# Nanobody edits against a Pseudomonas aeruginosa AMP-binding protein

Target, AMP-binding protein from Pseudomonas aeruginosa (possibly a single domain): AAGVHGEIELSYRELNRRANVLAHRLRAEGVGPDVPVGIAMQRSPELVVALLAALKAGGAYVPMDPSYPAERLAFLAEDSGIGLLLTQTFLQDELPFNAQLTNLCLDDPSLF

Starting nanobody, numbered sequentially along the chain: QVQLVESGGGSAQPGGSLRLSCAVSGSDFSKHNYGWFRQAPGKQRELVARIVAKNGFKNYADSVKGRFTISRDNGWNTVYLQSNSLKPEDSAVYYCNVVVFSKERETASDYWGQGTQVTVSS

A model of the two together, with the target as the first chain:
């Protein structure tokens, strides 16, 4: 049906637009083939944007499941070599490395 | 075991420069991540700069971007903070930090120096 087809196209276009904006920001921050970006997000459209942006920036990403114990998240952040974290505003207080990394919160519409 | 000794602090005029040094022993220097933190009286300790060993990536607090530069010298096992264009609000005790991590154990531990005072006159 036209409505379903049109809705899918608009959703994909907006996800792609947001991914392009974020990818340019990631490259400006230094993300690239040797500098991965951390992704600590719940499953969501924002997660898709983050994954696409990392790929578009030419960098690897490090998945950092927010449900992991804080000690494991801290280890992953240090071992992986990330300097930048993609996350969500409501998760920031739960993550052990907030103050030590630059955070970009994809649920903040002003980022796009 | 792991020891961090900061030096290079002191007094500066506004607009001046200081180079802070952190001599590191008791760990495999080249493999770990290093940072500089600072704490002013009555305030919480804050990150100033971090350097990632794996890829050399450098992260800075917004308040110091463009003025401070973190670097490392593997030959001397030393981490530096070149602090230019100093302002009175940069006055604080500066601490060197290393995060020692083990992939086999999946652990990470912080180690801290004793700190070095930086005082920028008003």
């Amino acid at each position: 049906a036209a409505g379903v087809h049109g809705e899918i196209e608009l959703s994909y276009r907006e996800l792609n637009r947001r991914a392009n904006v974020l990818a340019h920001r990631l490259r400006a921050e230094g993300v690239g083939p040797d500098v991965p970006v951390g992704i600590a997000m719940q499953r969501s459209p924002e997660l898709v944007v983050a994954l696409l942006a990392a790929l578009k920036a030419g960098g690897a990403y490090v998945p950092m499941d927010p449900s992991y114990p804080a000690e494991r998240l801290a280890f992953l952040a240090e071992d992986s070599g990330i300097g930048l974290l993609l996350t969500q505003t409501f998760l920031q207080d739960e993550l052990p490395f907030n103050a030590q990394l630059t955070n970009l919160c994809l649920d903040d519409p002003s980022l796009f | 075991q792991v020891q961090l000794v900061e030096s290079g602090g002191g007094s500066a005029q506004p607009g001046g420069s200081l180079r802070l040094s952190c001599a590191v022993s008791g760990s495999d220097f080249s493999k770990h991540n290093y940072g500089w933190f600072r704490q002013a009286p009555g305030k919480q300790r804050e990150l100033v700069a971090r350097i990632v060993a794996k890829n050399g990536f450098k992260n800075y607090a917004d308040s110091v971007k463009g003025r401070f530069t973190i670097s490392r010298d593997n030959g001397w096992n030393t981490v530096y903070l070149q602090s230019n264009s100093l302002k009175p609000e940069d006055s604080a005790v500066y601490y060197c930090n290393v995060v020692v991590f083990s992939k086999e154990r999946e652990t990470a531990s912080d180690y801290w120096g004793q700190g070095t005072q930086v005082t920028v006159s008003s």

All structures and outcomes here are computed predictions, and no binding was measured.

## Trial 1: Glu106 to Trp

Changing Glu106 to Trp in the binder's CDR3 is expected to make little difference, so the starting design remains the current lead. Glu106 rests against target Phe75, and the larger Trp also reaches target Arg72. Binder Lys103 loses its salt bridge to target Asp79, which may offset the added packing.

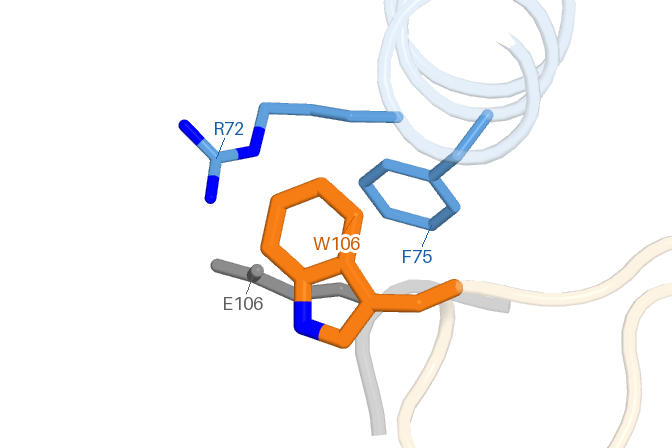
Glu106 to Trp beside target Arg72 and Phe75, with the old side chain gray, the new one orange and target residues blue. In every panel, a dashed line is a polar contact in that particular model; only those that persist from model to model count as bonds in the text.

## Trial 2: Thr107 to Ser

With Thr107 to Ser in CDR3, predicted binding is essentially unchanged, and the edit is not kept. Either side chain only grazes target Phe75, suggesting that the Thr methyl group contributes little.

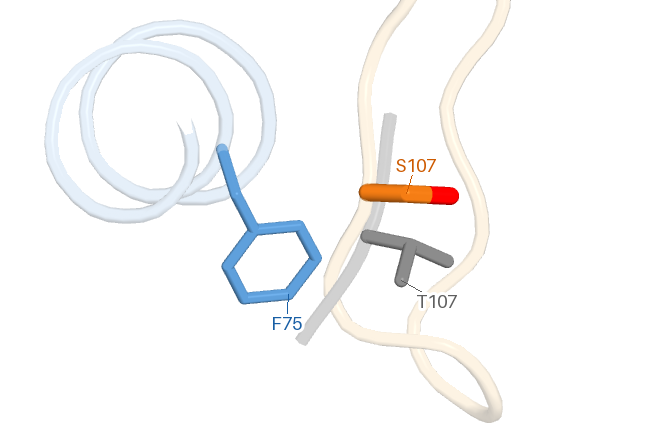
Thr107 to Ser beside target Phe75.

## Trial 3: Val52 to Ile and Val99 to Leu

Val52 to Ile in CDR2 and Val99 to Leu in CDR3 are together expected to hurt. In the current lead, these valines lie against target Gly81 and Glu78, respectively. The variant cannot be placed reliably on the target. Added bulk could be responsible, but this trial does not separate the edits.

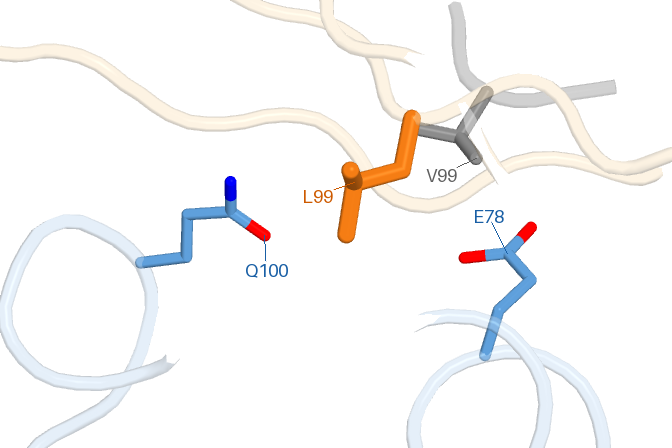
Val99 to Leu near target Glu78 and Gln100.

## Trial 4: Lys103 to Ser

Lys103 to Ser in CDR3 is expected to be roughly neutral and is set aside. Ser still touches target Phe75 and replaces the salt bridge to target Asp79 with a hydrogen bond. A small polar side chain apparently suffices here.

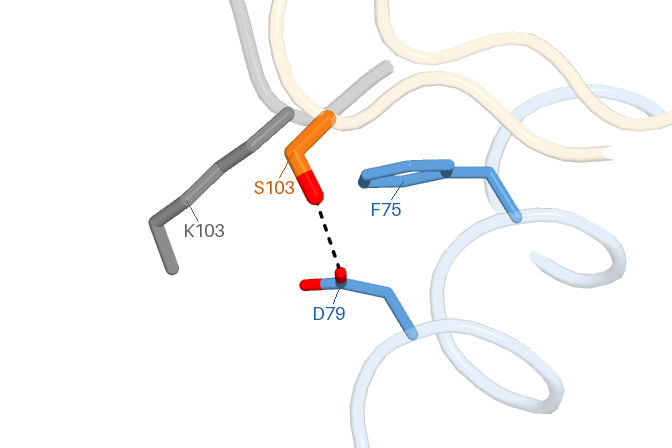
Lys103 to Ser beside target Phe75 and Asp79.

## Trial 5: Arg50 to Leu

The variant with Arg50 to Leu in CDR2 is expected to be a much weaker binder. Arg50 forms a salt bridge with target Glu78 and a hydrogen bond to the backbone of target Ile82. Leu can supply neither, which probably explains why no dependable binding arrangement emerges.

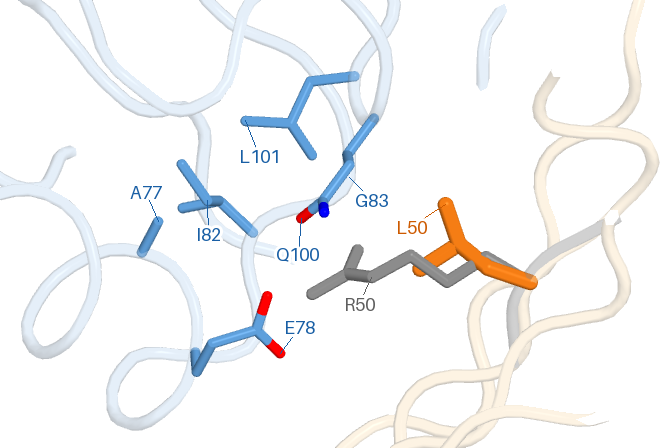
Arg50 to Leu, superimposed on the earlier design's pose, near target Glu78, Ile82 and Gln100.

## Trial 6: Phe57 to Arg and Val99 to Lys

Combining Phe57 to Arg in CDR2 with Val99 to Lys in CDR3 is expected to hurt badly. In the current lead, Phe57 covers target Glu29, Gly30, Val35 and Gly83, while Val99 meets target Glu78. With both hydrophobic side chains replaced by positive ones, the binder's position is uncertain, and neither edit can be singled out.

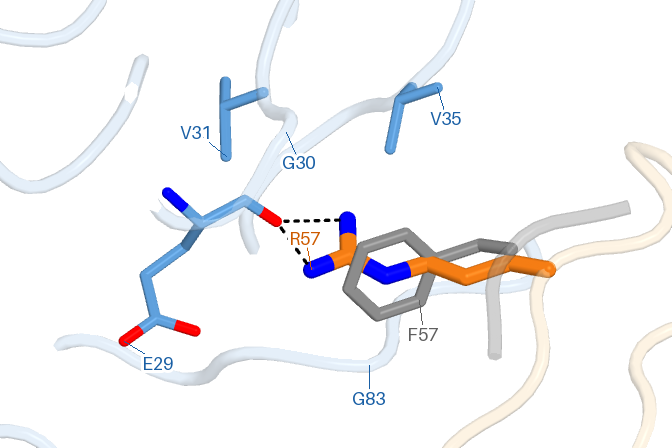
Phe57 to Arg near target Glu29, Gly30, Val35 and Gly83.

## Trial 7: Val99 to Leu

On its own, Val99 to Leu is expected to give a weaker binder. Leu still contacts target Glu78, and binder Arg50 and Ala108 gain packing against target Leu101 and Ala74, respectively. These contacts do not explain the decline, although this edit could account for the result of trial 3.

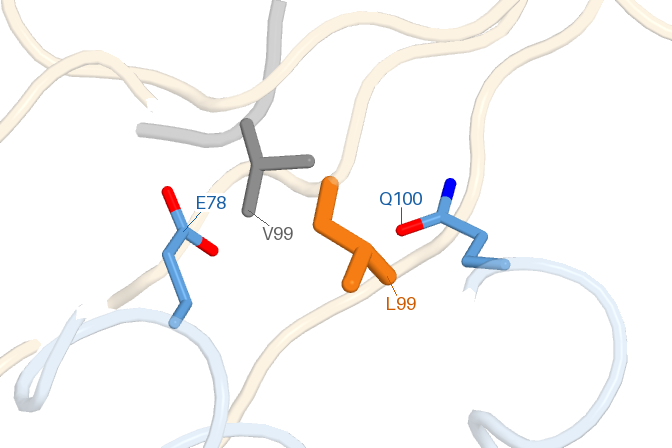
Val99 to Leu beside target Glu78 and Gln100.

## Trial 8: Asn55 to Arg and Glu106 to Thr

Asn55 to Arg in CDR2, paired with Glu106 to Thr in CDR3, is expected to hurt. Before the edits, Asn55 hydrogen-bonds to the backbone of target loop residues Asp34 and Gly81, and Glu106 touches target Phe75. The variant's placement is unreliable. Arg may be too long to reproduce the bonds of the compact amide, though Thr could also contribute.

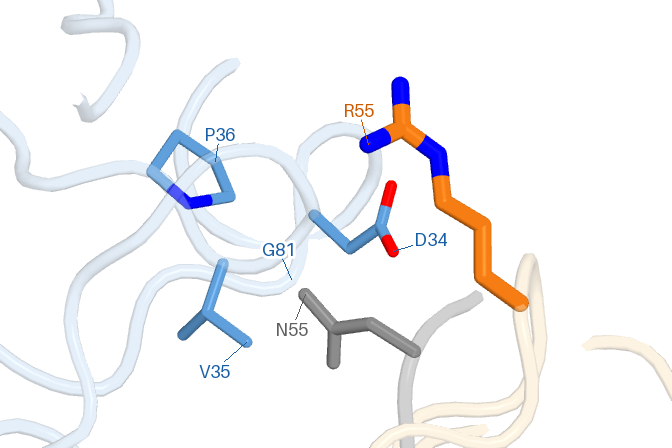
Asn55 to Arg near target Asp34, Val35, Pro36 and Gly81.

## Trial 9: Asp110 to Thr

Asp110 to Thr in CDR3 is expected to help, and this variant becomes the current lead. Neither side chain makes a persistent contact with the target. Elsewhere, binder Arg50 gains a hydrogen bond to the backbone of target Gln100, and framework Leu47 shifts from target Gln100 to Leu101. The benefit seems indirect, perhaps from a reshaped loop or less negative charge facing an acidic site.

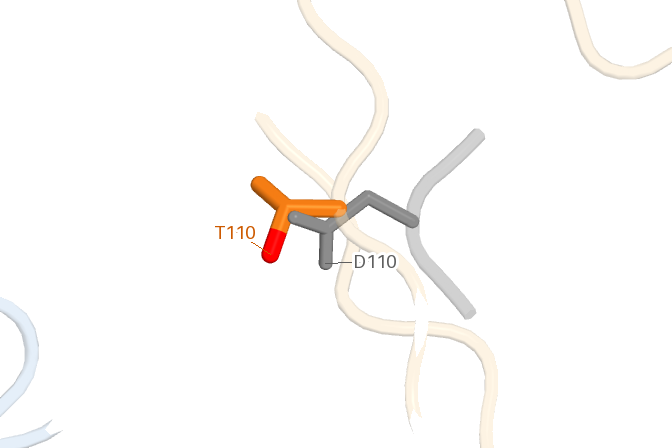
Asp110 to Thr, with no target residue close enough to be drawn.

## Trial 10: Asn59 to Ile

Asn59 to Ile in CDR2 is expected to yield a far weaker binder than the current lead. Asn59 hydrogen-bonds to Thr102 on a target strand. The hydrocarbon side chain of Ile cannot do so, a likely reason that the modelled complex becomes uncertain.

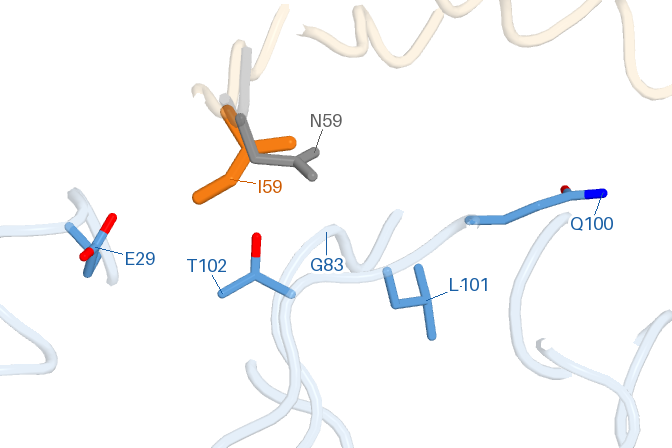
Asn59 to Ile near target Gly83, Leu101 and Thr102.

## Trial 11: Asn33 to Ile and Thr107 to Asp

Together, Asn33 to Ile in CDR1 and Thr107 to Asp in CDR3 are expected to hurt severely. Asn33 hydrogen-bonds to both the backbone and side chain of target Glu78, whereas Thr107 only skims target Phe75. No trustworthy arrangement results. Losing the amide is a plausible cause, but so is adding negative charge near an acidic helix.

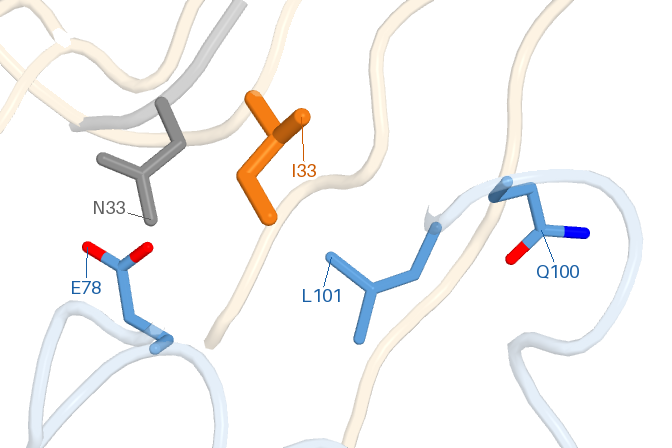
Asn33 to Ile near target Glu78, Gln100 and Leu101.

## Trial 12: Val99 to Leu

Applied to the current lead, which carries Thr110, Val99 to Leu is again expected to hurt. Leu remains against target Glu78, while binder Leu47 returns from target Leu101 to Gln100 and binder Arg50 loses its packing on that glutamine. Other packing is gained, so the contacts offer no clear cause. A larger nonpolar group may simply suit the neighboring carboxylate poorly.

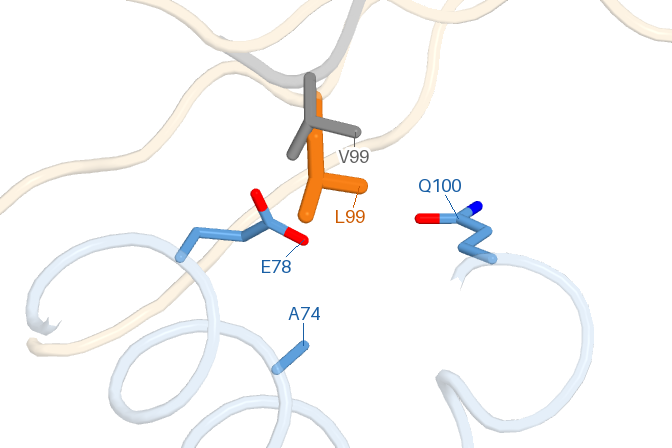
Val99 to Leu near target Ala74, Glu78 and Gln100.

## Trial 13: Phe57 to Arg

Phe57 to Arg alone is expected to produce a much weaker binder. The edit removes the ring lying over target Val35, Gly30 and Gly83, and the binder has no reliable placement. This patch appears to favor a flat hydrophobic group, despite nearby target Glu29. The edit could by itself explain trial 6.

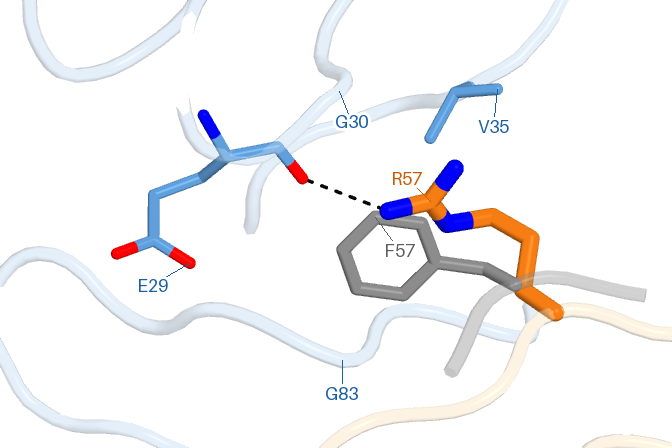
Phe57 to Arg near target Glu29, Gly30, Val35 and Gly83.

## Trial 14: Glu106 to His

Glu106 to His is expected to hurt. Like Glu, His lies against target Phe75, but binder Arg50 loses its packing on target Gln100. Since the larger Trp is tolerated in the starting design, bulk is an unlikely explanation, and the cause remains unclear.

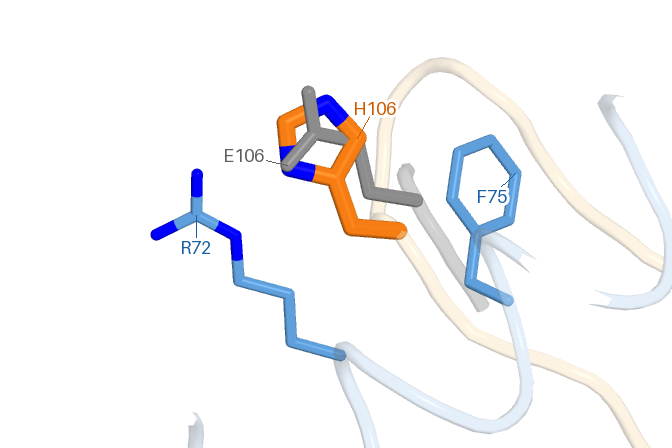
Glu106 to His beside target Arg72 and Phe75.

## Trial 15: His32 to Tyr and Phe101 to Thr

The variant with His32 to Tyr in CDR1 and Phe101 to Thr in CDR3 is expected to be a stronger binder and becomes the current lead. Binder position 32 has no lasting target contact before or after. Binder Phe101 spans target Phe75, Glu78 and Asp79, while Thr touches only Phe75. Binder Arg50 and Asn97 also lose hydrogen bonds to target Gln100.

These losses do not explain the gain. A small polar residue may suit the acidic helix, or Tyr may support the binder's loops, but neither edit is tested alone.

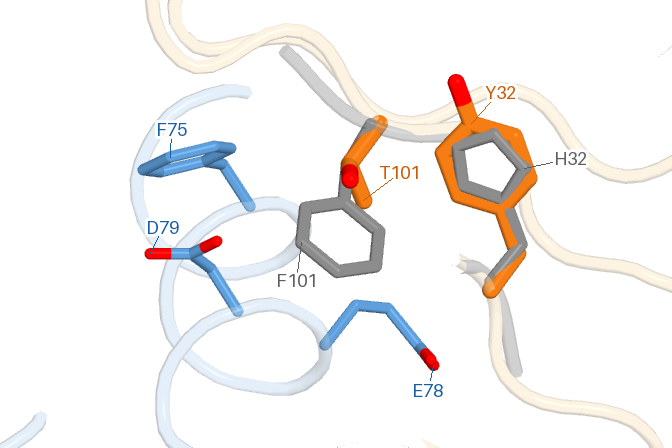
His32 to Tyr and Phe101 to Thr, with target Phe75, Glu78 and Asp79.

## Trial 16: Val99 to Lys

Val99 to Lys is expected to help and is carried into the current lead. Like Val, Lys lies against target Glu78, while binder Arg50 and Phe57 lose packing on target Leu101 and Glu29, respectively. No salt bridge from Lys99 appears, but its positive charge may complement the acidic helix in a way that Leu cannot.

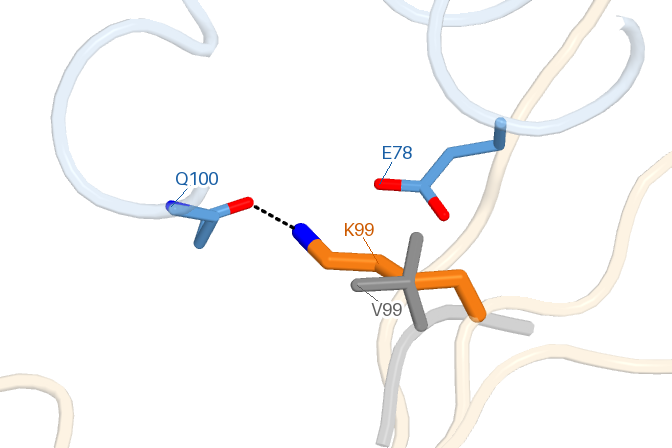
Val99 to Lys beside target Glu78 and Gln100.

## Final design

The best design carries His32 to Tyr, Val99 to Lys, Phe101 to Thr and Asp110 to Thr. It is expected to be a much stronger binder than the starting nanobody, and its interface is predicted with confidence.

Final sequence: QVQLVESGGGSAQPGGSLRLSCAVSGSDFSKYNYGWFRQAPGKQRELVARIVAKNGFKNYADSVKGRFTISRDNGWNTVYLQSNSLKPEDSAVYYCNVKVTSKERETASTYWGQGTQVTVSS

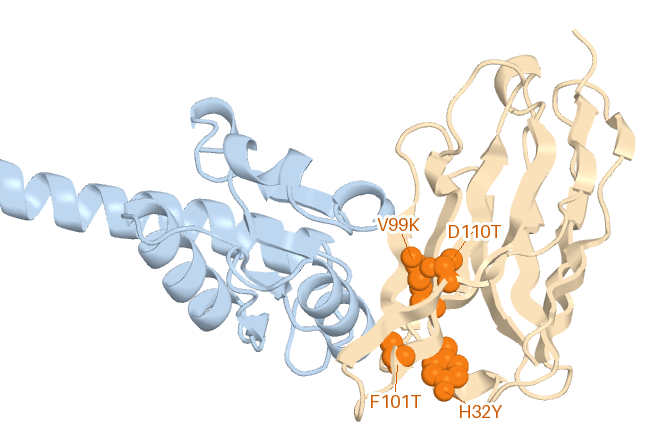
The final complex, with the target pale blue, the binder pale orange and side chains that differ from the start shown as orange spheres.

## What the target wants from a binder

The predictions favor polar and positive side chains around target Glu78: binder Arg50 for the salt bridge, Asn33 for hydrogen bonds and Lys99 alongside. The adjoining target loops and strand appear to suit compact amides at binder positions 55 and 59, and the aromatic ring of binder Phe57 over target Val35 and Gly83. Support for Asn33 and Asn55 comes from their contacts and from paired edits only.

The CDR3 edge along target Phe75 is more tolerant, accepting Ser at 103 or 107 and Trp at 106 without predicted gain. Thr110 is favored over Asp despite making no steady contact, and Tyr32 and Thr101 are favored as a pair.

The predictions argue most strongly against Leu at binder position 50, Arg at 57 and Ile at 59, and also against Leu at 99 and His at 106. Extra packing alone is a poor guide to predicted binding at this site.